Engineer: The target is a MerR family transcriptional regulator from Actinomycetota: MLTVGRIAAATGLSPKAVRLYEAHGLIDPPERTAAGYRTYTDDAVPVLGFIRQAQALGLSLKEIKDILDLQRSGEQPCRLVTDLLDKHLADIDRRIADLEALRATLQRARAQADQAADRGDEALVCRIIENAAPAIH

The starting binder is a 65-residue minibinder: GRPDRIRKIARLFDEAIDLVMDKDPELVDILFAALQYFQENYGNFTDEQVEALIEILEELIEENQ

In silico complex, binder last:
């Protein structure tokens, strides 16, 4: 049986994080000692480790709770987990595309500045931002 | 008795932490550090020290309600 400080240390979490997970229903309320303090079993260590790892992958506490609730109901959460990961990968792909479009816009502006400098028209360089437009899509 | 006072301190720590968890992160850290120390060492506290801790926690709770 572990105190909140000891189970937090064992899982690489803060005591605040452990209490927050309890408050959001990610872990069951712990048992209490005779003195009234929360105690955790070693069985909570893998659950807390999973929560920490899932947060590091970018899952929200709500998404993590949905996974844990499904597992606790006796169902297999593997499809839910892969669907959530696919959703986050799609978001990442969308962000990459946006950054590629920005990069292309900056490349056009830089080329226009090079052409203006070759003509000796440094005033046009200041106008490049005014004429540059992000990708519409 | 002393066991009842130790249990009261446990409840007071829970209440104080809950009240300030979203308000004052430095105080939360102090409270968790104090809680861990007390859980591991309360056998070394005198009755006077136990009562002083109760008073401190009760004042902190009152100030943050």
């Amino acid at each position: 049986m572990l105190t909140v400080g000891r189970i937090a240390a064992a899982t690489g979490l803060s005591p605040k994080a452990v209490r927050l997970y309890e408050a959001h229903g990610l872990i069951d309320p712990p048992e209490r000692t005779a003195a009234g303090y929360r105690t955790y079993t070693d069985d909570a260590v893998p659950v807390l480790g999973f929560i920490r790892q899932a947060q590091a992958l970018g899952l929200s506490l709500k998404e993590i709770k949905d996974i844990l609730d499904l597992q606790r109901s006796g169902e297999q959460p593997c499809r839910l987990v892969t669907d959530l990961l696919d959703k986050h990968l799609a978001d990442i792909d969308r962000r990459i595309a946006d950054l590629e479009a920005l990069r292309a816009t900056l490349q056009r502006a830089r080329a226009q500045a090079d052409q203006a400098a070759d003509r000796g028209d440094e005033a046009l360089v200041c106008r490049i931002i005014e004429n540059a437009a992000p990708a519409i899509h | 008795g002393r066991p009842d006072r130790i249990r009261k301190i446990a409840r007071l720590f829970d209440e104080a932490i809950d009240l300030v968890m979203d308000k004052d992160p430095e105080l939360v850290d102090i409270l968790f550090a104090a809680l861990q120390y007390f859980q591991e060492n309360y056998g070394n506290f005198t009755d006077e020290q136990v009562e002083a801790l109760i008073e401190i926690l009760e004042e902190l709770i009152e100030e943050n309600q």

Which site are we looking at?

Analyst: It takes in the target's helical residues Val4, Gly5, Arg6, Pro15, Lys16, Arg19 and Leu20, along with loop residues Thr3 and Arg32 through Arg38. All structures and outcomes here come from computation, not measurement, and may not reflect real binding. The starting binder has no reliable placement on the target, and it is the current lead until a candidate surpasses it.

Engineer: Does changing the binder's valine 28 to leucine and glutamate 40 to glutamine strengthen its hold?

Analyst: No, predicted binding gets weaker. Both mutations are in the second helix, one enlarging a hydrophobic side chain and the other removing a negative charge. The binder lacks a dependable position before and after, so contacts can't explain the decline.

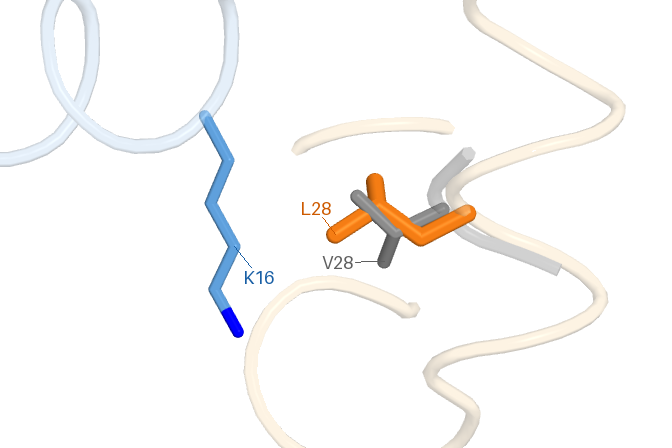
Valine 28 to leucine near target Lys16, with the old side chain in gray, the new one in orange and target residues in blue. Here and below, any dashes link polar atoms that lie close in one sampled model; a bond that most other predictions lack is treated as absent in the text.

Engineer: Is a candidate with aspartate 14 to phenylalanine, methionine 21 to histidine, phenylalanine 32 to asparagine and leucine 35 to serine predicted to bind more strongly?

Analyst: No, it appears to bind more weakly. The first helix trades an acid for a ring and gains a histidine, while the second swaps two hydrophobic groups for small polar ones. The placement stays uncertain, and no single mutation can be blamed.

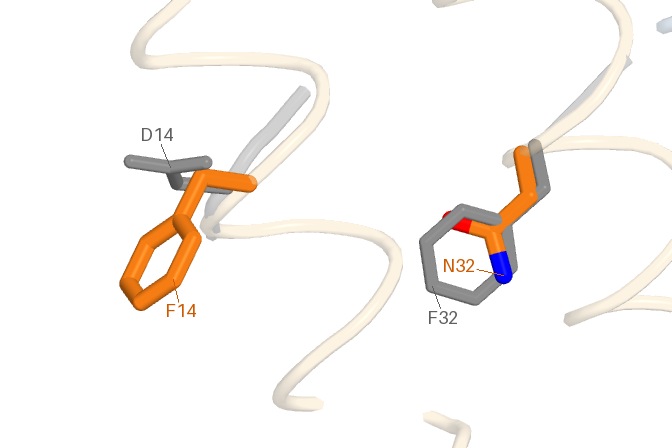
Phenylalanine 32 to asparagine and aspartate 14 to phenylalanine, with the old binder overlaid on the new pose and no target residue close enough to draw.

Engineer: What's the binding outcome of isoleucine 6 to valine, arginine 7 to glutamine, methionine 21 to tyrosine and glutamate 40 to aspartate?

Analyst: A predicted reduction. Positions 6 and 40 get shorter, 7 loses its charge and 21 becomes aromatic, but no trustworthy interface emerges to show which matters.

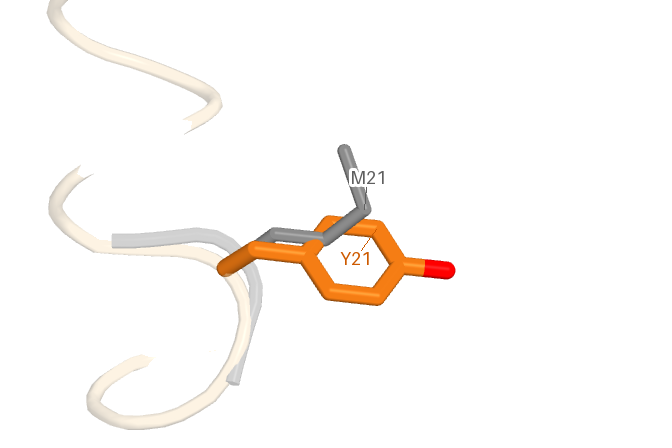
Methionine 21 to tyrosine, with the old binder superimposed on the new pose and no target residue in drawing range.

Engineer: Do leucine 35 to phenylalanine and glutamate 40 to histidine tighten the grip?

Analyst: No, the modelled grip loosens. Both put rings on the second helix, one at the cost of an acid, and the binder still doesn't settle anywhere.

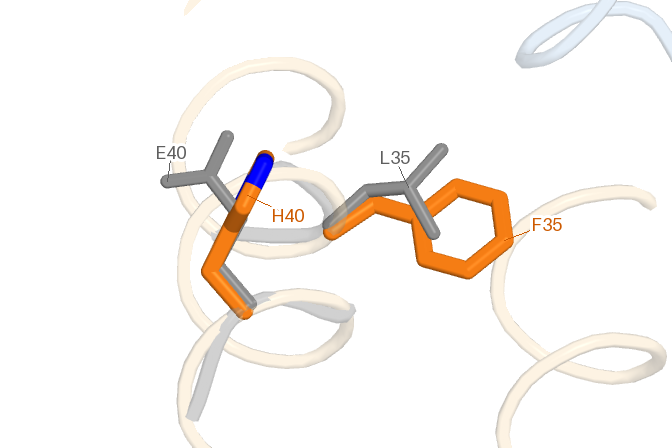
Leucine 35 to phenylalanine and glutamate 40 to histidine, with the old binder laid over the new pose and no target residue near enough to show.

Engineer: Is the phenylalanine 32 to tyrosine variant expected to bind more strongly?

Analyst: No, it looks weaker in the prediction. The only addition is a hydroxyl on this second-helix ring. Burying a hydroxyl without a partner can be costly, but the position is too uncertain to say that happens here.

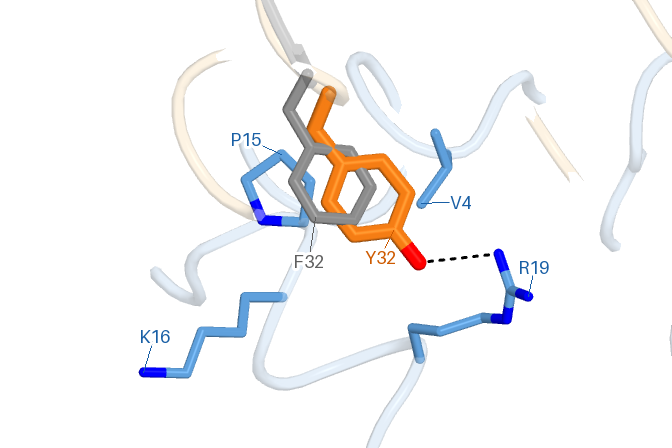
Phenylalanine 32 to tyrosine, with target Val4, Pro15, Lys16 and Arg19.

Engineer: What comes of arginine 7 to leucine with alanine 10 to leucine?

Analyst: A reduction in computed binding. The mutations lie about a turn apart and make one face of the first helix greasier, yet that surface finds no definite partner on the target.

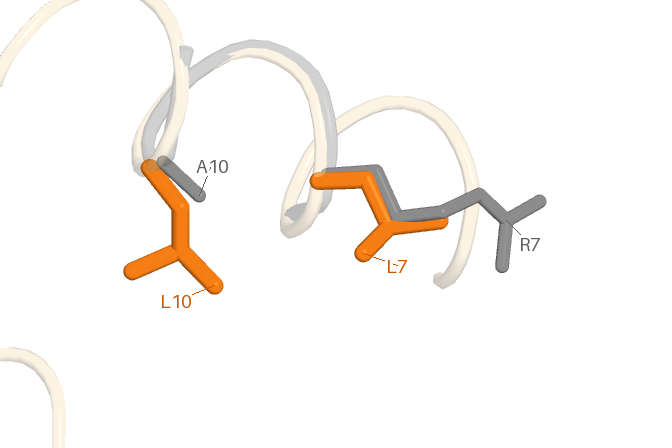
Alanine 10 to leucine and arginine 7 to leucine, with the old binder overlaid on the new pose and no target residue close enough to draw.

Engineer: Does phenylalanine 32 to valine strengthen the binder's hold?

Analyst: No, binding is predicted to weaken. Valine stays hydrophobic, but it offers less surface and is generally less suited to a helix. Either could matter, and there are no reliable contacts to decide between them.

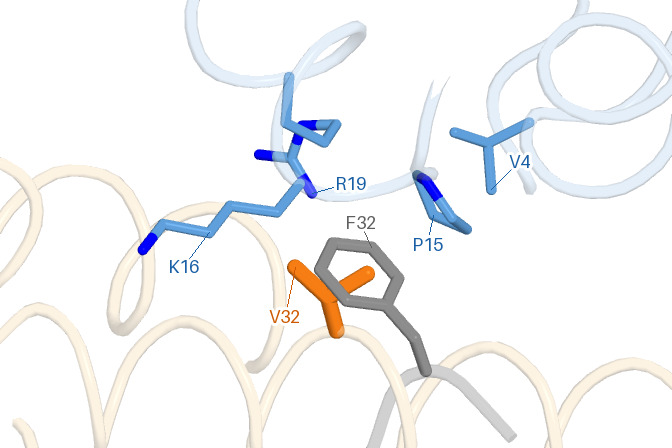
Phenylalanine 32 to valine, with target Val4, Pro15, Lys16 and Arg19.

Engineer: Is phenylalanine 32 to tryptophan predicted to bind more strongly?

Analyst: No, it appears to bind more weakly, again without a settled placement. Larger, smaller and more polar replacements all fall behind phenylalanine, which suggests that size or hydrophobicity alone isn't what counts here.

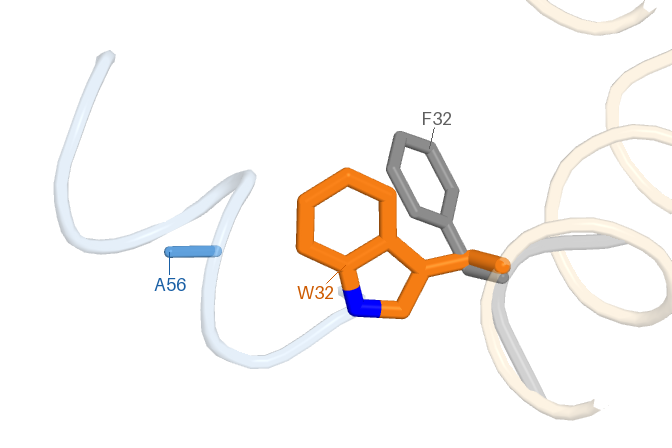
Phenylalanine 32 to tryptophan near target Ala56, with the old binder superimposed on the new pose.

Engineer: What's the outcome of isoleucine 6 to tryptophan?

Analyst: A predicted reduction. This puts a bulky ring early in the first helix. The binder's position remains unresolved, leaving the cause open.

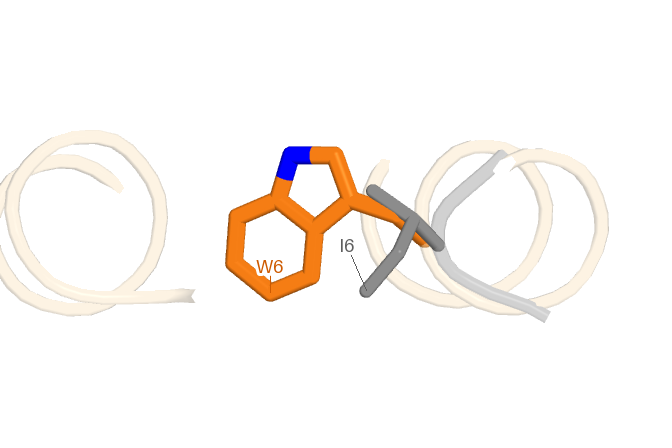
Isoleucine 6 to tryptophan, with the old binder laid over the new pose and no target residue in drawing range.

Engineer: Does leucine 35 to tryptophan strengthen binding?

Analyst: No, modelled binding gets weaker. Like the earlier phenylalanine at this second-helix position, the larger ring brings no dependable interface, so I can't point to a particular clash.

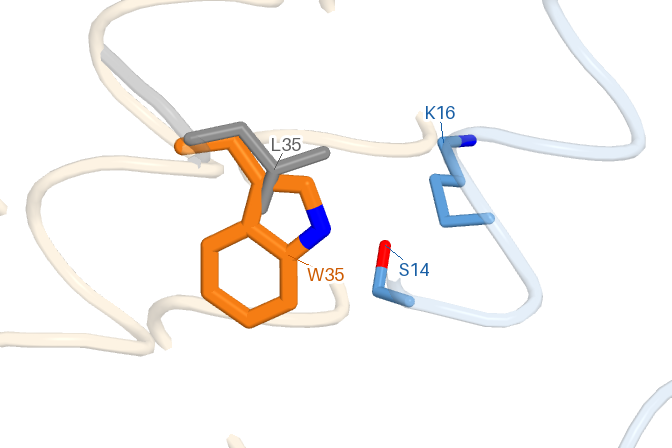
Leucine 35 to tryptophan near target Ser14 and Lys16, with the old binder overlaid on the new pose.

Engineer: Is a candidate with isoleucine 9 to tryptophan, alanine 10 to proline, aspartate 14 to glutamate and glutamate 40 to aspartate predicted to bind more strongly?

Analyst: No, it appears weaker. Proline inside the first helix removes a backbone hydrogen-bond donor and may distort it. That is only an inference, since the mutations come together and the placement is still unreliable.

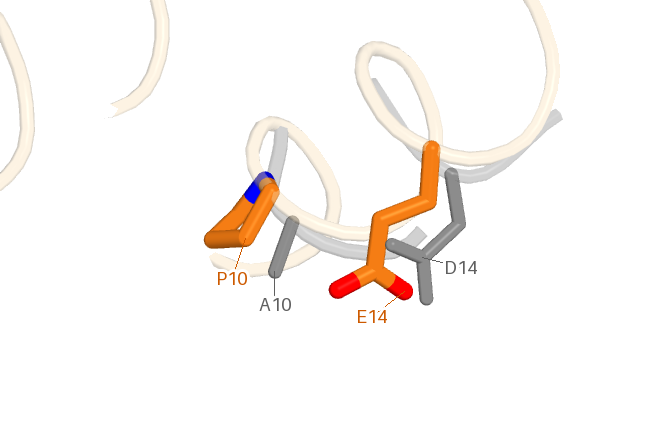
Aspartate 14 to glutamate and alanine 10 to proline, with the old binder superimposed on the new pose and no target residue near enough to show.

Engineer: What's the binding outcome of proline 25 to aspartate?

Analyst: A predicted improvement. The binder now takes a defined position, with Asp25, at the start of the second helix, forming a salt bridge to target Lys16. Proline has no charge to offer a lysine, so the new pairing plausibly helps anchor the binder. This candidate becomes the current lead.

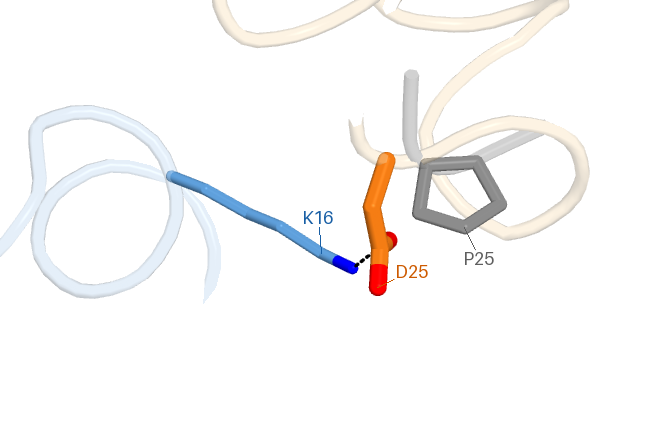
Proline 25 to aspartate, with target Lys16.

Engineer: On that lead, do glutamine 36 to aspartate and asparagine 44 to aspartate strengthen the hold?

Analyst: Yes, predicted binding strengthens greatly. Gln36, in the second helix, only grazes target Gly5 and Arg6. Asp36 nestles against target Thr3 and Gly5, hydrogen bonding to the threonine and to the glycine's backbone. A target helix begins there, and a short carboxylate suits the exposed backbone NH groups typical of such a spot.

Nearby, binder Gln39 gains a hydrogen bond to the backbone of target Arg38, and binder Glu40 comes to rest against target Thr3 and Arg6. Position 44 has no lasting target contact in either form. Asp36 is therefore the likelier cause, though it isn't tested alone. Both mutations carry forward.

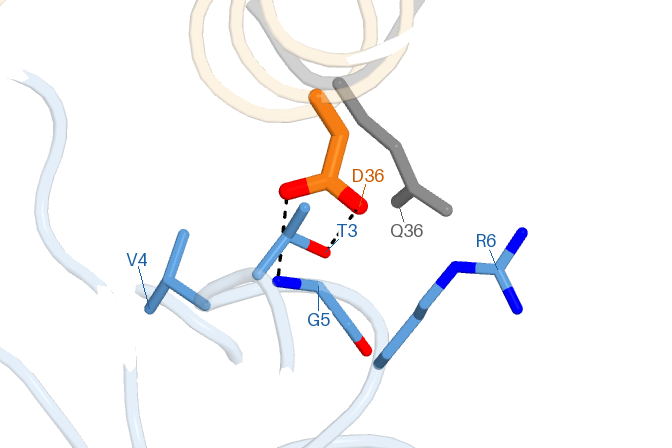
Glutamine 36 to aspartate, with target Thr3, Val4, Gly5 and Arg6.

Engineer: Is the alanine 16 to isoleucine variant predicted to bind more strongly?

Analyst: No, it appears comparable. Neither side chain at this position in the binder's first helix keeps contact with the target, which probably explains why the extra bulk matters little. The current lead stays.

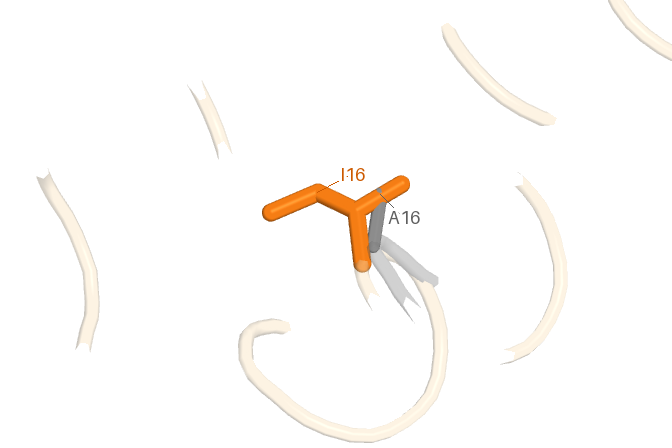
Alanine 16 to isoleucine, with no target residue close enough to draw.

Engineer: What's the outcome of alanine 16 to isoleucine combined with methionine 21 to phenylalanine, leucine 35 to glutamine and glutamate 51 to aspartate?

Analyst: An improvement in computed binding. In the first helix, Met21 lies against target Lys16 and hydrogen bonds to it through the binder's backbone. Phe21 keeps both interactions and also reaches target Arg19 and Leu20. A broad ring suits leucine and the hydrocarbon stems of lysine and arginine.

Binder Gln35 leans on target Tyr37 as the leucine did, while binder positions 16 and 51, the latter in the third helix, make no sustained target contact. There are losses too: the backbone hydrogen bond from binder Ile6 to target Tyr37, and the salt bridge from binder Asp14 to target Arg19. Phe21's wider coverage may explain the net gain, but it isn't isolated. All four mutations enter the current lead.

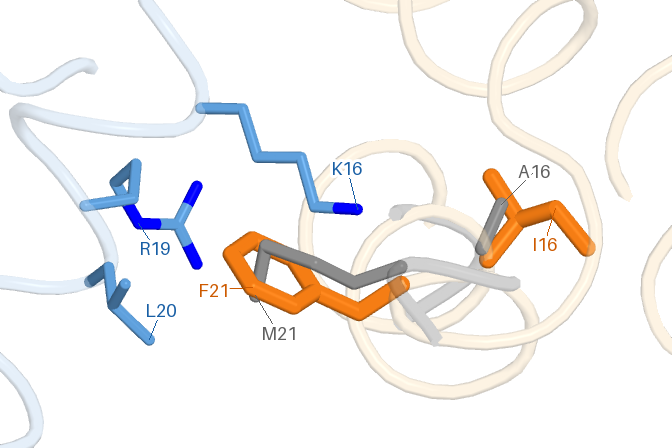
Methionine 21 to phenylalanine and alanine 16 to isoleucine, with target Lys16, Arg19 and Leu20.

Engineer: Do aspartate 22 to valine, phenylalanine 32 to valine, glutamine 39 to leucine and glutamate 40 to lysine strengthen the hold?

Analyst: No, predicted binding gets much weaker, and the binder loses its defined placement. In the lead, the loop residue Asp22 just brushes target Lys16, but the other three are well engaged. Phe32 sits among target Val4, Pro15, Lys16 and Arg19, a patch valine probably can't cover. Gln39 touches target Thr3 and Tyr37 and bonds to the backbone of Arg38, which a leucine side chain can't do. Glu40 forms a salt bridge with target Arg6, where lysine would bring like charges together. Any of these could contribute, and none is kept.

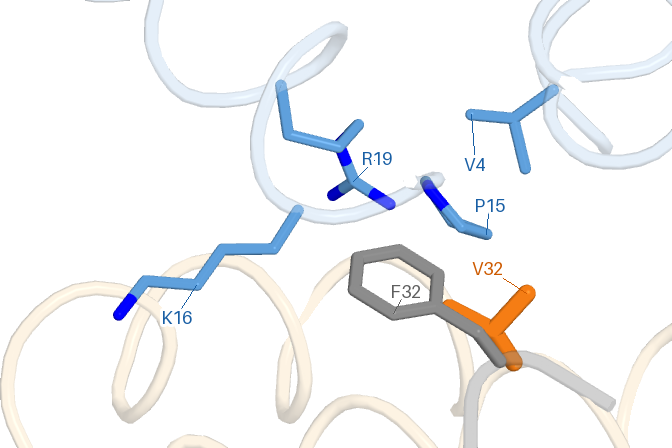
Phenylalanine 32 to valine, with target Val4, Pro15, Lys16 and Arg19.

Engineer: Is a candidate with glutamine 35 to leucine, aspartate 36 to glutamate, glutamine 39 to methionine and alanine 52 to lysine predicted to bind more strongly?

Analyst: No, it appears to bind far more weakly. Binder Leu35 still meets target Tyr37, and position 52, in the third helix, holds no target contact either way. Glu36 keeps the hydrogen bond to target Thr3 but loses the one to the Gly5 backbone, perhaps because it is too long. Met39 still touches target Thr3 and Tyr37 but gives up the bond to the Arg38 backbone.

Binder Glu40 also loses its close fit against target Thr3 and Arg6, and binder Tyr42 leaves target Ala35, although binder Asp14 regains its salt bridge to target Arg19. The lost backbone bonds are a plausible cause, though the mutations can't be separated. The current lead stays.

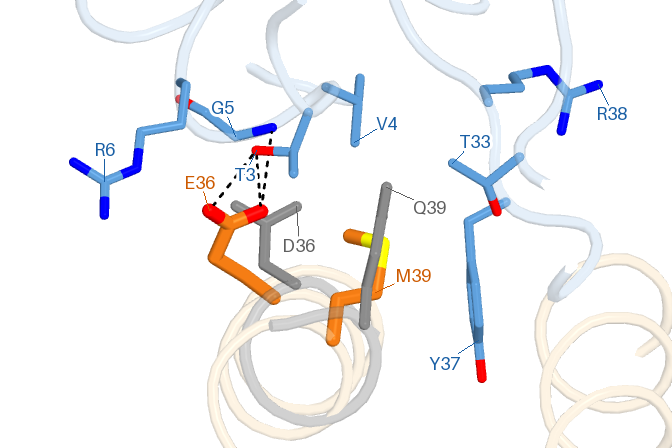
Aspartate 36 to glutamate and glutamine 39 to methionine, with target residues including Thr3, Gly5, Arg6, Tyr37 and Arg38.

Engineer: Which design is best overall?

Analyst: The one carrying Ile16, Phe21, Asp25, Gln35, Asp36, Asp44 and Asp51, which has a confidently modelled interface and is predicted to bind far better than the start: GRPDRIRKIARLFDEIIDLVFDKDDELVDILFAAQDYFQENYGDFTDEQVDALIEILEELIEENQ

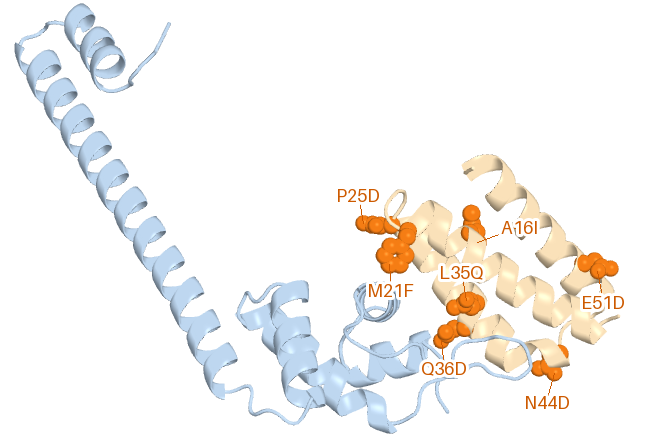
The final complex, with the target in pale blue, the binder in pale orange and side chains that differ from the start as orange spheres.

Engineer: What does this target want from a binder?

Analyst: The predictions favor acids facing its basic residues: binder Asp25 with target Lys16, Asp18 with Arg19, Asp14 with Arg32 and Arg38, and Glu40 with Arg6. They favor phenylalanine at binder positions 21 and 32, covering the stems of target Lys16 and Arg19 and the neighboring Val4, Pro15 and Leu20, with binder Val28 also against Lys16.

They also favor polar side chains that reach the target's backbone: a short aspartate at 36 for Gly5 and a glutamine at 39 for Arg38. Binder Ala10, Gln35, Phe38 and Gln39 gather around target Tyr37, while binder Arg7 and Tyr42 rest against target Ala35.

They argue against replacing Phe32 or adding bulk before the binder has a defined position. On the evidence of combined mutations only, they also discourage lengthening Asp36, making position 39 hydrophobic or placing a positive charge opposite target Arg6.